# Antibody replacements against a winged helix-turn-helix protein

The target was a winged helix-turn-helix domain-containing protein from Poribacteria bacterium, possibly a single domain of it.

Target sequence: MEVQMLDSIGSVAGVIWRYLENNNEATLTKLTRELGETERTVLMGVGWLAREGKLDFERRKQGTYITLKTQHSNAEVA

Starting antibody Fv (heavy chain H: and light chain L:, each numbered sequentially): VH: QVQLVQSGAEVKKPGSSVKVSCKASGGTFSRAVISWVRQAPGQGLEWMGGIDVESGETNYAQKFQGRVTITADESTSTAYMELSSLRSEDTAVYYCARFDVDLQALAFWGQGTLVTVSS VL: DIVMTQSPDSLAVSLGERATINCKSSQSFPNKRRQLRRLAWYQQKPGQPPKLLIYWASTRASGVPDRFSGSGSGTDFTLTISSLQAEDVAVYYCQQSDGLRLTFGQGTKVEIK

Structure prediction before any mutation:
Amino acid sequence: MEVQMLDSIGSVAGVIWRYLENNNEATLTKLTRELGETERTVLMGVGWLAREGKLDFERRKQGTYITLKTQHSNAEVA
Amino acid sequence: QVQLVQSGAEVKKPGSSVKVSCKASGGTFSRAVISWVRQAPGQGLEWMGGIDVESGETNYAQKFQGRVTITADESTSTAYMELSSLRSEDTAVYYCARFDVDLQALAFWGQGTLVTVSS
Amino acid sequence: DIVMTQSPDSLAVSLGERATINCKSSQSFPNKRRQLRRLAWYQQKPGQPPKLLIYWASTRASGVPDRFSGSGSGTDFTLTISSLQAEDVAVYYCQQSDGLRLTFGQGTKVEIK
Repeated sequence: MEVQMLDSIGSVAGVIWRYLENNNEATLTKLTRELGETERTVLMGVGWLAREGKLDFERRKQGTYITLKTQHSNAEVA
Repeated sequence: QVQLVQSGAEVKKPGSSVKVSCKASGGTFSRAVISWVRQAPGQGLEWMGGIDVESGETNYAQKFQGRVTITADESTSTAYMELSSLRSEDTAVYYCARFDVDLQALAFWGQGTLVTVSS
Repeated sequence: DIVMTQSPDSLAVSLGERATINCKSSQSFPNKRRQLRRLAWYQQKPGQPPKLLIYWASTRASGVPDRFSGSGSGTDFTLTISSLQAEDVAVYYCQQSDGLRLTFGQGTKVEIK
């Protein structure tokens, strides 16, 4: 039961990572809207990837964008 | 609580344009996802398009592509829908509604705006 | 384009009896974790905007009576009113979402027999 929470977060983090790899960038609203996950779940996955050092956050005139950091020799977050 | 208040009824001639406003209160507008839905007399609901306010991204139903423009003004917490080249078939009640991304559904609706197109 | 088809178009049911409305999608929504159940039901009474009843195929919105229930996934969905009340006379719509894009069914009018 406790292990299912960690697997779920890792799974959502992997989905977010793959989305950003294929779409280059997204706001939190777009991730939540597109992935069909609750905002709470998406935030946990973003937090996981941020802790792993995988993300950049860029404040723009309209919105805050989340991107993958460029050129890291890392295994896929899962 | 989120509330959506729309502009008043309009009477328009064929070939003209209409711009309906939707003022939001009681929520964070910068994160809003707003849809526009119309309903012709005696007919069903028809999705026209929507806007993600955070990014400005829009998506339109194919039927309205090229005639509809949806915008948002964060400074006034107001979304707009403009429909051009009006025809009598465009006579309808136009609703704005806020899409709740967690519910994946239109949780809050404006009161509707009647637009009548007649010569 | 996705088409949502409701059946029946209209339905007459005696007070206290069960009303069943079906909604069918022309396509399944593959490749999203919760996409198979991204279906909502709305109730609309004359002169009013629609009101959200059910989201995620089966979850009742706040304040919606227990007699309303939803079921299904993929392409086939059902709204059930277990014991029809006079105030349930309305038109009911299903709606599926895919990102910003939404699609409504044509509606089902429910009346008292």

Every structure and outcome here reflects a computer model's view of the interface, not a laboratory measurement.

## The loops around target Arg33 and Glu37

Mutant 1 combined H:S55D and L:R33L, which were predicted to give a far better binder than the starting design. In CDR-H2, H:Ser55 had only grazed the target, whereas the aspartate formed a salt bridge with target Arg33 and packed against Tyr65. In CDR-L1, L:Leu33 gave up a salt bridge to target Glu37 but added contact with Val12. The new heavy-chain charge pair may have contributed, although neither replacement was tested alone. This mutant became the incumbent, the design to beat.

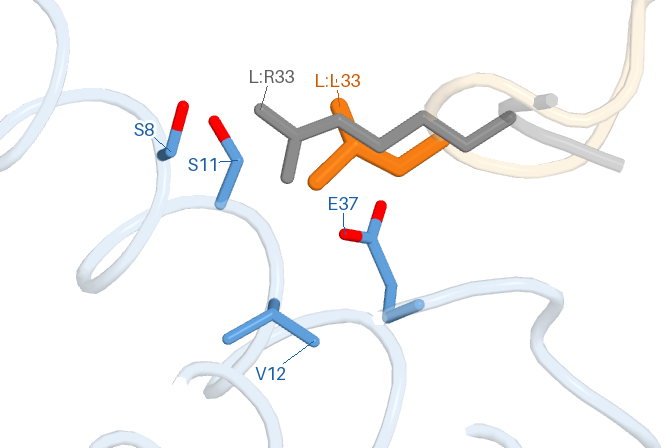
L:R33L beside target Ser8, Ser11, Val12 and Glu37, with the old side chain gray, the new one orange and target residues blue. Only one of the repeated predictions is pictured each time, with dashes for its possible hydrogen bonds; the discussion ignores those that don't recur across predictions.

With L:G99N and L:L100F in CDR-L3, mutant 2 was expected to underperform the incumbent. The asparagine added hydrogen bonds to target Arg33 and Glu34, and the phenylalanine lay against Arg33 as leucine had. However, H:Val101 and L:Trp56 lost packing contacts, so the extra bulk may have displaced neighboring loops. The pair was dropped.

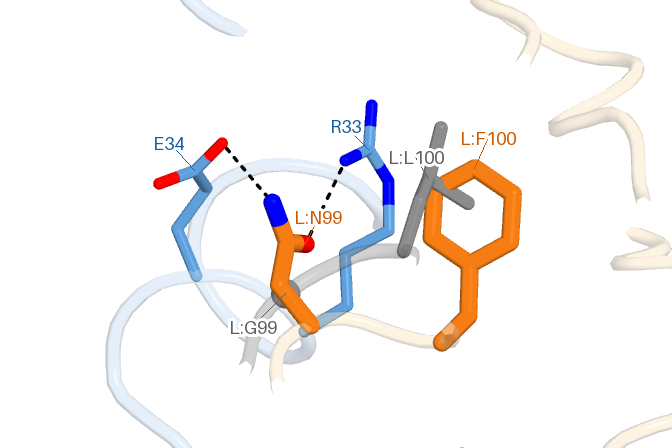
L:G99N and L:L100F beside target Arg33 and Glu34.

H:V101L and the reversion L:L33R made mutant 3 a tighter binder in the model. The longer leucine in CDR-H3 kept valine's contacts with target Thr32 and Arg33 and also reached Thr29, plausibly filling the space better. L:Arg33 regained its salt bridge to target Glu37 and hydrogen-bonded to Ser11. Both replacements passed into the new incumbent.

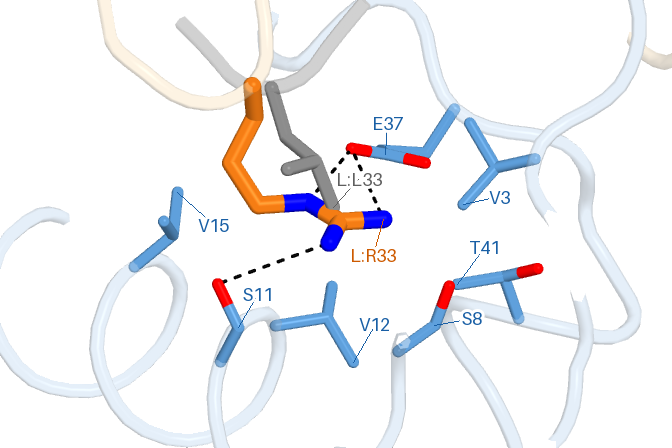
L:L33R beside target Ser11, Val12, Val15 and Glu37.

## Heavy-chain contacts near target Thr29

For mutant 4, H:D52N with H:D55E, predicted affinity fell sharply. Both aspartates had formed salt bridges with target Arg33. One replacement removed a charge and the other lengthened a side chain, so either could have upset that arrangement. No reliable complex emerged, and the incumbent stood.

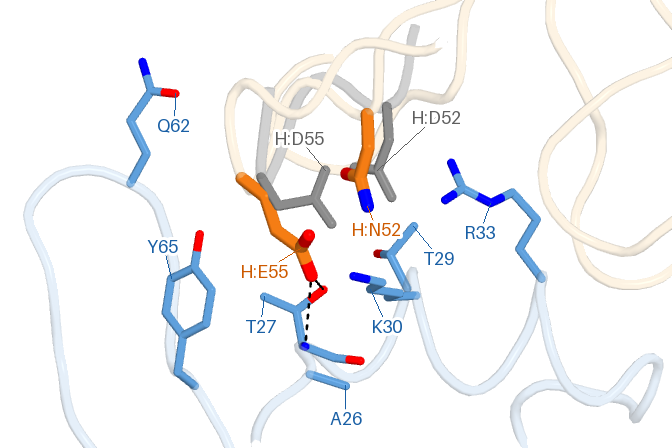
H:D52N and H:D55E near target Thr29, Arg33 and Tyr65.

In mutant 5, H:R31K, H:D102K and L:T59N appeared to compromise modelled binding severely. H:Arg31 in CDR-H1 had bonded to target Thr29 and Glu39, H:Asp102 had bonded to the Glu39 backbone, and L:Thr59 had made no lasting contact. Lysine near Glu39 might seem attractive, but the model could not place this mutant with confidence, leaving the cause unresolved. It was discarded.

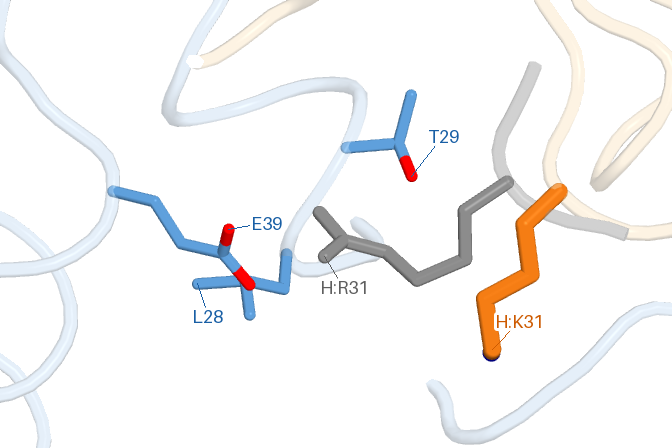
H:R31K near target Leu28, Thr29 and Glu39.

Mutant 6 carried H:E54H and L:R34K and was predicted to be a much poorer binder, so neither was kept. Histidine retained a hydrogen bond to target Thr29 but lost glutamate's contacts with Gly63 and the Thr64 backbone. Lysine lost arginine's bond to the target Glu34 backbone, and H:Arg31 came away from Leu28 and Thr29. The damage thus seemed to spread beyond the replaced residues.

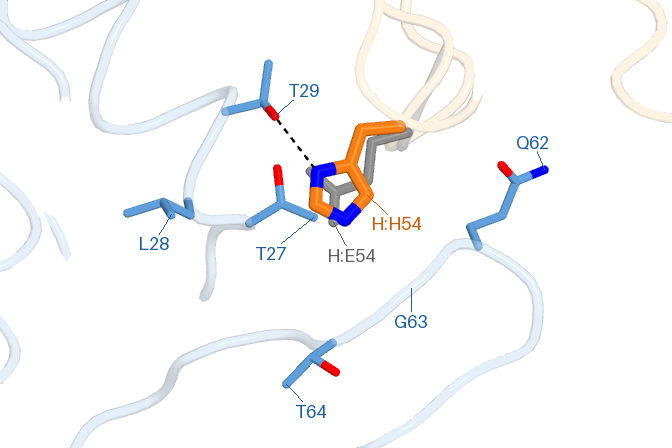
H:E54H beside target Thr27, Thr29, Gly63 and Thr64.

## CDR-H3, CDR-L1 and their neighbors

With H:Q104H and L:R38Y, mutant 7 was expected to track the incumbent closely. Histidine exchanged a hydrogen bond to the target Thr32 backbone for one to the Glu37 backbone. Tyrosine still covered target Gly36 but lost arginine's bond to the Arg33 backbone. Gains elsewhere, including L:Arg37 bonding to the target Gly36 backbone, may have balanced the loss. The incumbent was retained.

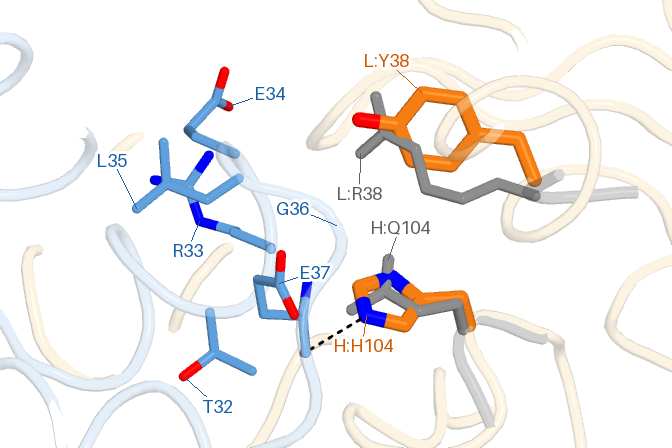
H:Q104H and L:R38Y beside target Thr32, Arg33, Gly36 and Glu37.

H:D102L, L:L36I and L:R38G made mutant 8 a far looser binder by prediction, and were rejected. L:Leu36 had lacked a steady partner, but the other two residues had hydrogen-bonded to the target backbone. Leucine offers no polar side-chain group, and glycine leaves nothing to cover target Gly36. These were plausible causes, though no dependable structure was obtained.

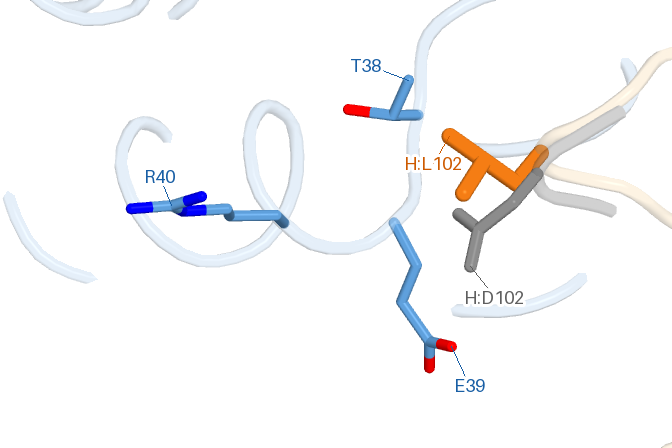
H:D102L, overlaid on the incumbent's pose, near target Thr38, Glu39 and Arg40.

For mutant 9, with H:R31S, H:E54K and H:L101E, computed affinity dropped steeply. All three original residues had touched target Thr29. The replacements removed a salt-bridging arginine, reversed a charge and put an acid into a packing position, any of which might have disrupted that patch. The binding mode was uncertain, and the incumbent remained.

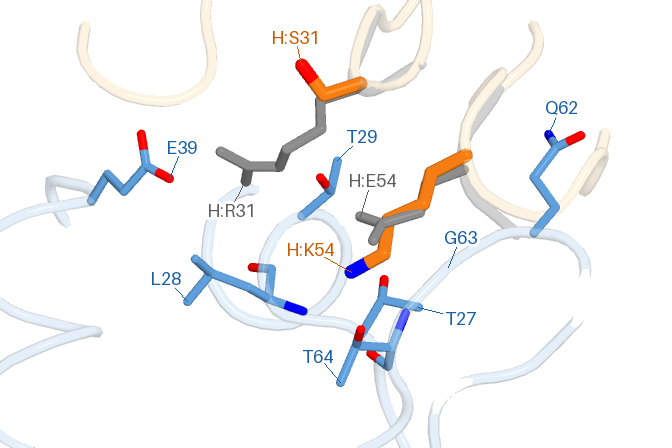
H:E54K and H:R31S, overlaid on the incumbent's pose, near target Thr27, Thr29 and Glu39.

In mutant 10, L:R33H, L:L36R and L:L100E appeared neutral for predicted binding and were not adopted. Histidine traded bonds to target Ser11 and Glu37 for packing against Val15, while the new arginine only brushed Thr38. L:Glu100 moved off target Arg33 and sat near the like-charged Glu34. New hydrogen bonds from H:Glu54 and L:Gly99 may have compensated, but the contacts did not fully explain the tolerance.

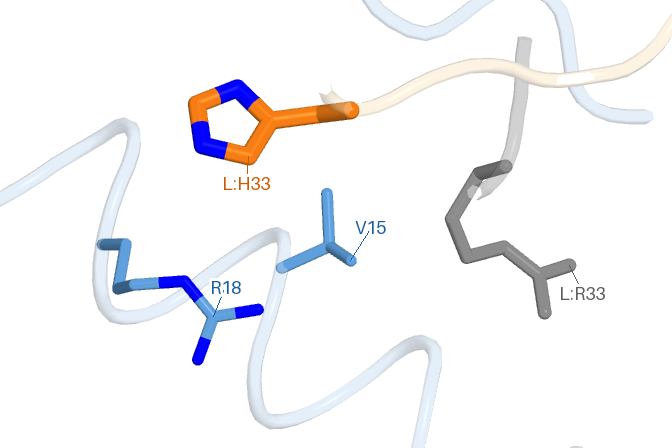
L:R33H near target Val15 and Arg18, with the incumbent overlaid on the mutant's pose.

## CDR-H2 and the light chain at target Lys30 to Glu37

Mutant 11, H:E57Y with L:S58G, was predicted to bind far more weakly than the incumbent and was set aside. H:Glu57 had formed salt bridges with target Lys30 and Arg33, whereas tyrosine scarcely reached Arg33. Light-chain position 58 made no steady contact in either form, so the lost charge was the likelier cause.

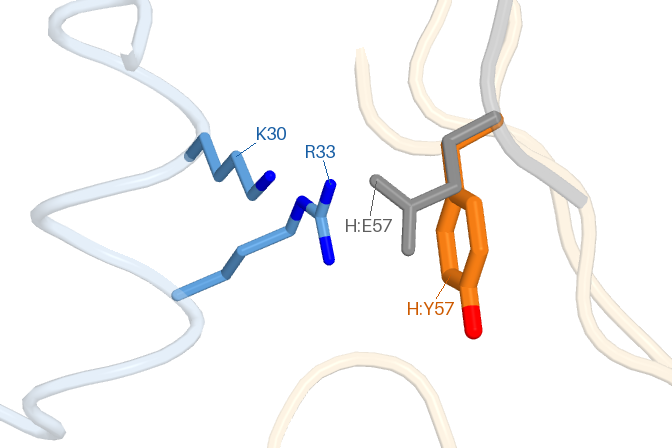
H:E57Y beside target Lys30 and Arg33.

With L:R34H and L:G99Q, mutant 12 was expected to bind less well than the incumbent, which stayed. Histidine bonded to target Glu37 instead of the Glu34 backbone, and glutamine found no stable partner. Despite gains elsewhere, H:Asp52 lost its salt bridge to target Arg33, which perhaps mattered more.

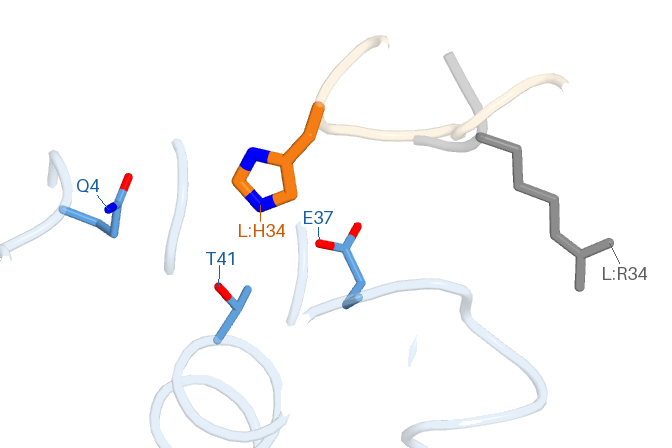
L:R34H near target Gln4, Glu37 and Thr41, with the incumbent overlaid on the mutant's pose.

## The target Glu39 and Thr29 patches

H:D102N, H:L103I and L:R37N made mutant 13 a tighter binder in the prediction. H:Asp102 had bonded to the target Glu39 backbone while holding a negative charge near that acid. Asparagine kept the backbone bond, shed the charge and added another hydrogen bond to Glu39. The other two positions made no steady contact, so relief of repulsion was a reasonable but unproven explanation. L:Asn31 also gained a bond to the target Leu35 backbone. All three replacements entered the incumbent.

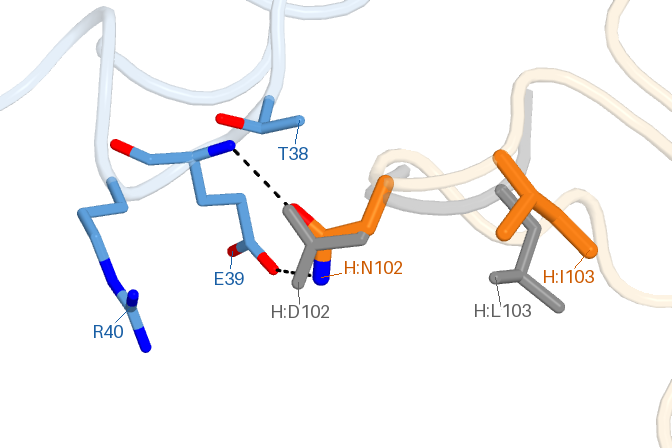
H:D102N and H:L103I near target Thr38, Glu39 and Arg40.

For mutant 14, H:E54L with L:R38K, modelled affinity fell greatly, and the pair was rejected. H:Glu54 had hydrogen-bonded to target Thr29 and its backbone, which a leucine side chain cannot do. L:Arg38 had bonded to the backbone of target Arg33 and Glu34. No trustworthy structure showed what happened instead.

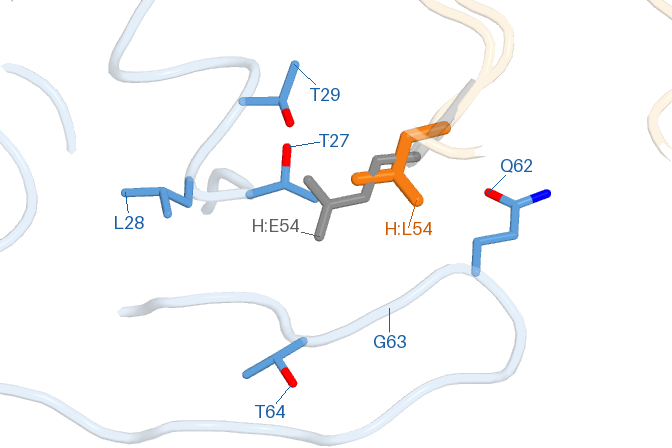
H:E54L near target Thr27, Thr29 and Gly63.

In mutant 15, H:E54N and L:R38K appeared to weaken predicted binding greatly, leaving the incumbent in place. The shorter, neutral asparagine bonded to target Thr27 and the Gln62 backbone rather than Thr29, and H:Val53 lost its bond to Gln62. Lysine covered target Gly36 without arginine's hydrogen bonds. Since mutant 7 had tolerated losing L:Arg38, suspicion fell more on H:E54N, although L:R38K was not cleared.

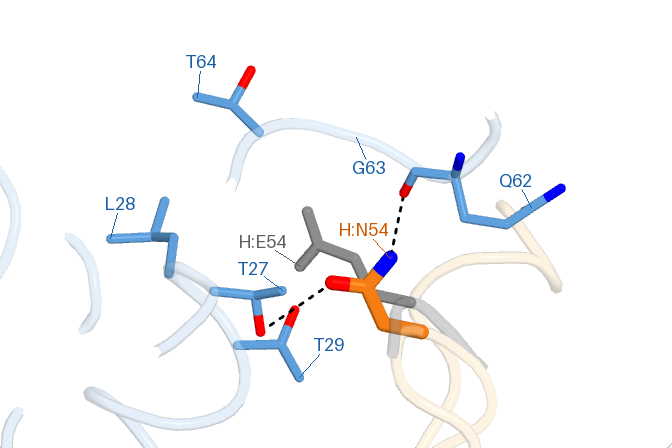
H:E54N beside target Thr27, Thr29 and Gln62.

Mutant 16 combined H:L101I, H:N102T and L:R33H, was predicted to be a far poorer binder, and was not retained. Isoleucine kept only target Thr29 among leucine's packing partners, and threonine lost the hydrogen bonds to Glu39. Both branch close to the backbone, which may have fitted CDR-H3 badly. Histidine lost the salt bridge to target Glu37 but still packed around Ser11 and Val12, and it had been tolerated in mutant 10.

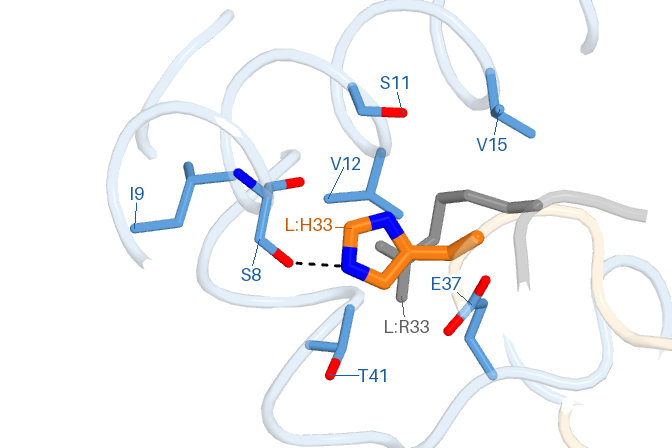
L:R33H beside target Ser8, Ser11, Val12 and Glu37.

## The interface as a whole

The best design was mutant 13, which differed from the start by H:S55D, H:V101L, H:D102N, H:L103I and L:R37N. It was predicted to bind far better than the starting antibody, with a confidently modelled interface.

Final sequence: VH: QVQLVQSGAEVKKPGSSVKVSCKASGGTFSRAVISWVRQAPGQGLEWMGGIDVEDGETNYAQKFQGRVTITADESTSTAYMELSSLRSEDTAVYYCARFDLNIQALAFWGQGTLVTVSS VL: DIVMTQSPDSLAVSLGERATINCKSSQSFPNKRRQLNRLAWYQQKPGQPPKLLIYWASTRASGVPDRFSGSGSGTDFTLTISSLQAEDVAVYYCQQSDGLRLTFGQGTKVEIK

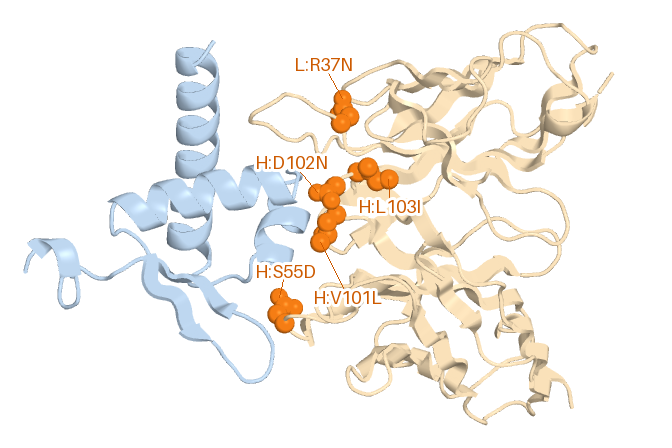
The final complex, with the target pale blue, the binder pale orange and side chains that differ from the start as orange spheres.

Although replacements were always tested in groups, the predictions favored an acidic CDR-H2. H:Asp52, H:Asp55 and H:Glu57 surrounded target Arg33, with H:Glu57 also reaching Lys30, while H:Glu54 hydrogen-bonded to Thr29. In CDR-H3, they favored leucine at H:101 for packing across target Thr29, Thr32 and Arg33, and a neutral amide at H:102 facing Glu39. The light chain was more forgiving: L:Arg33 paired with target Glu37 and L:Arg38 bonded to the target backbone, but some alternatives were tolerated at both.

The predictions disfavored mutants that removed a CDR-H2 acid, placed isoleucine and threonine at H:101 and H:102, or enlarged L:Gly99. Overall, they favored new contacts that left the network around target Thr29 and Arg33 intact.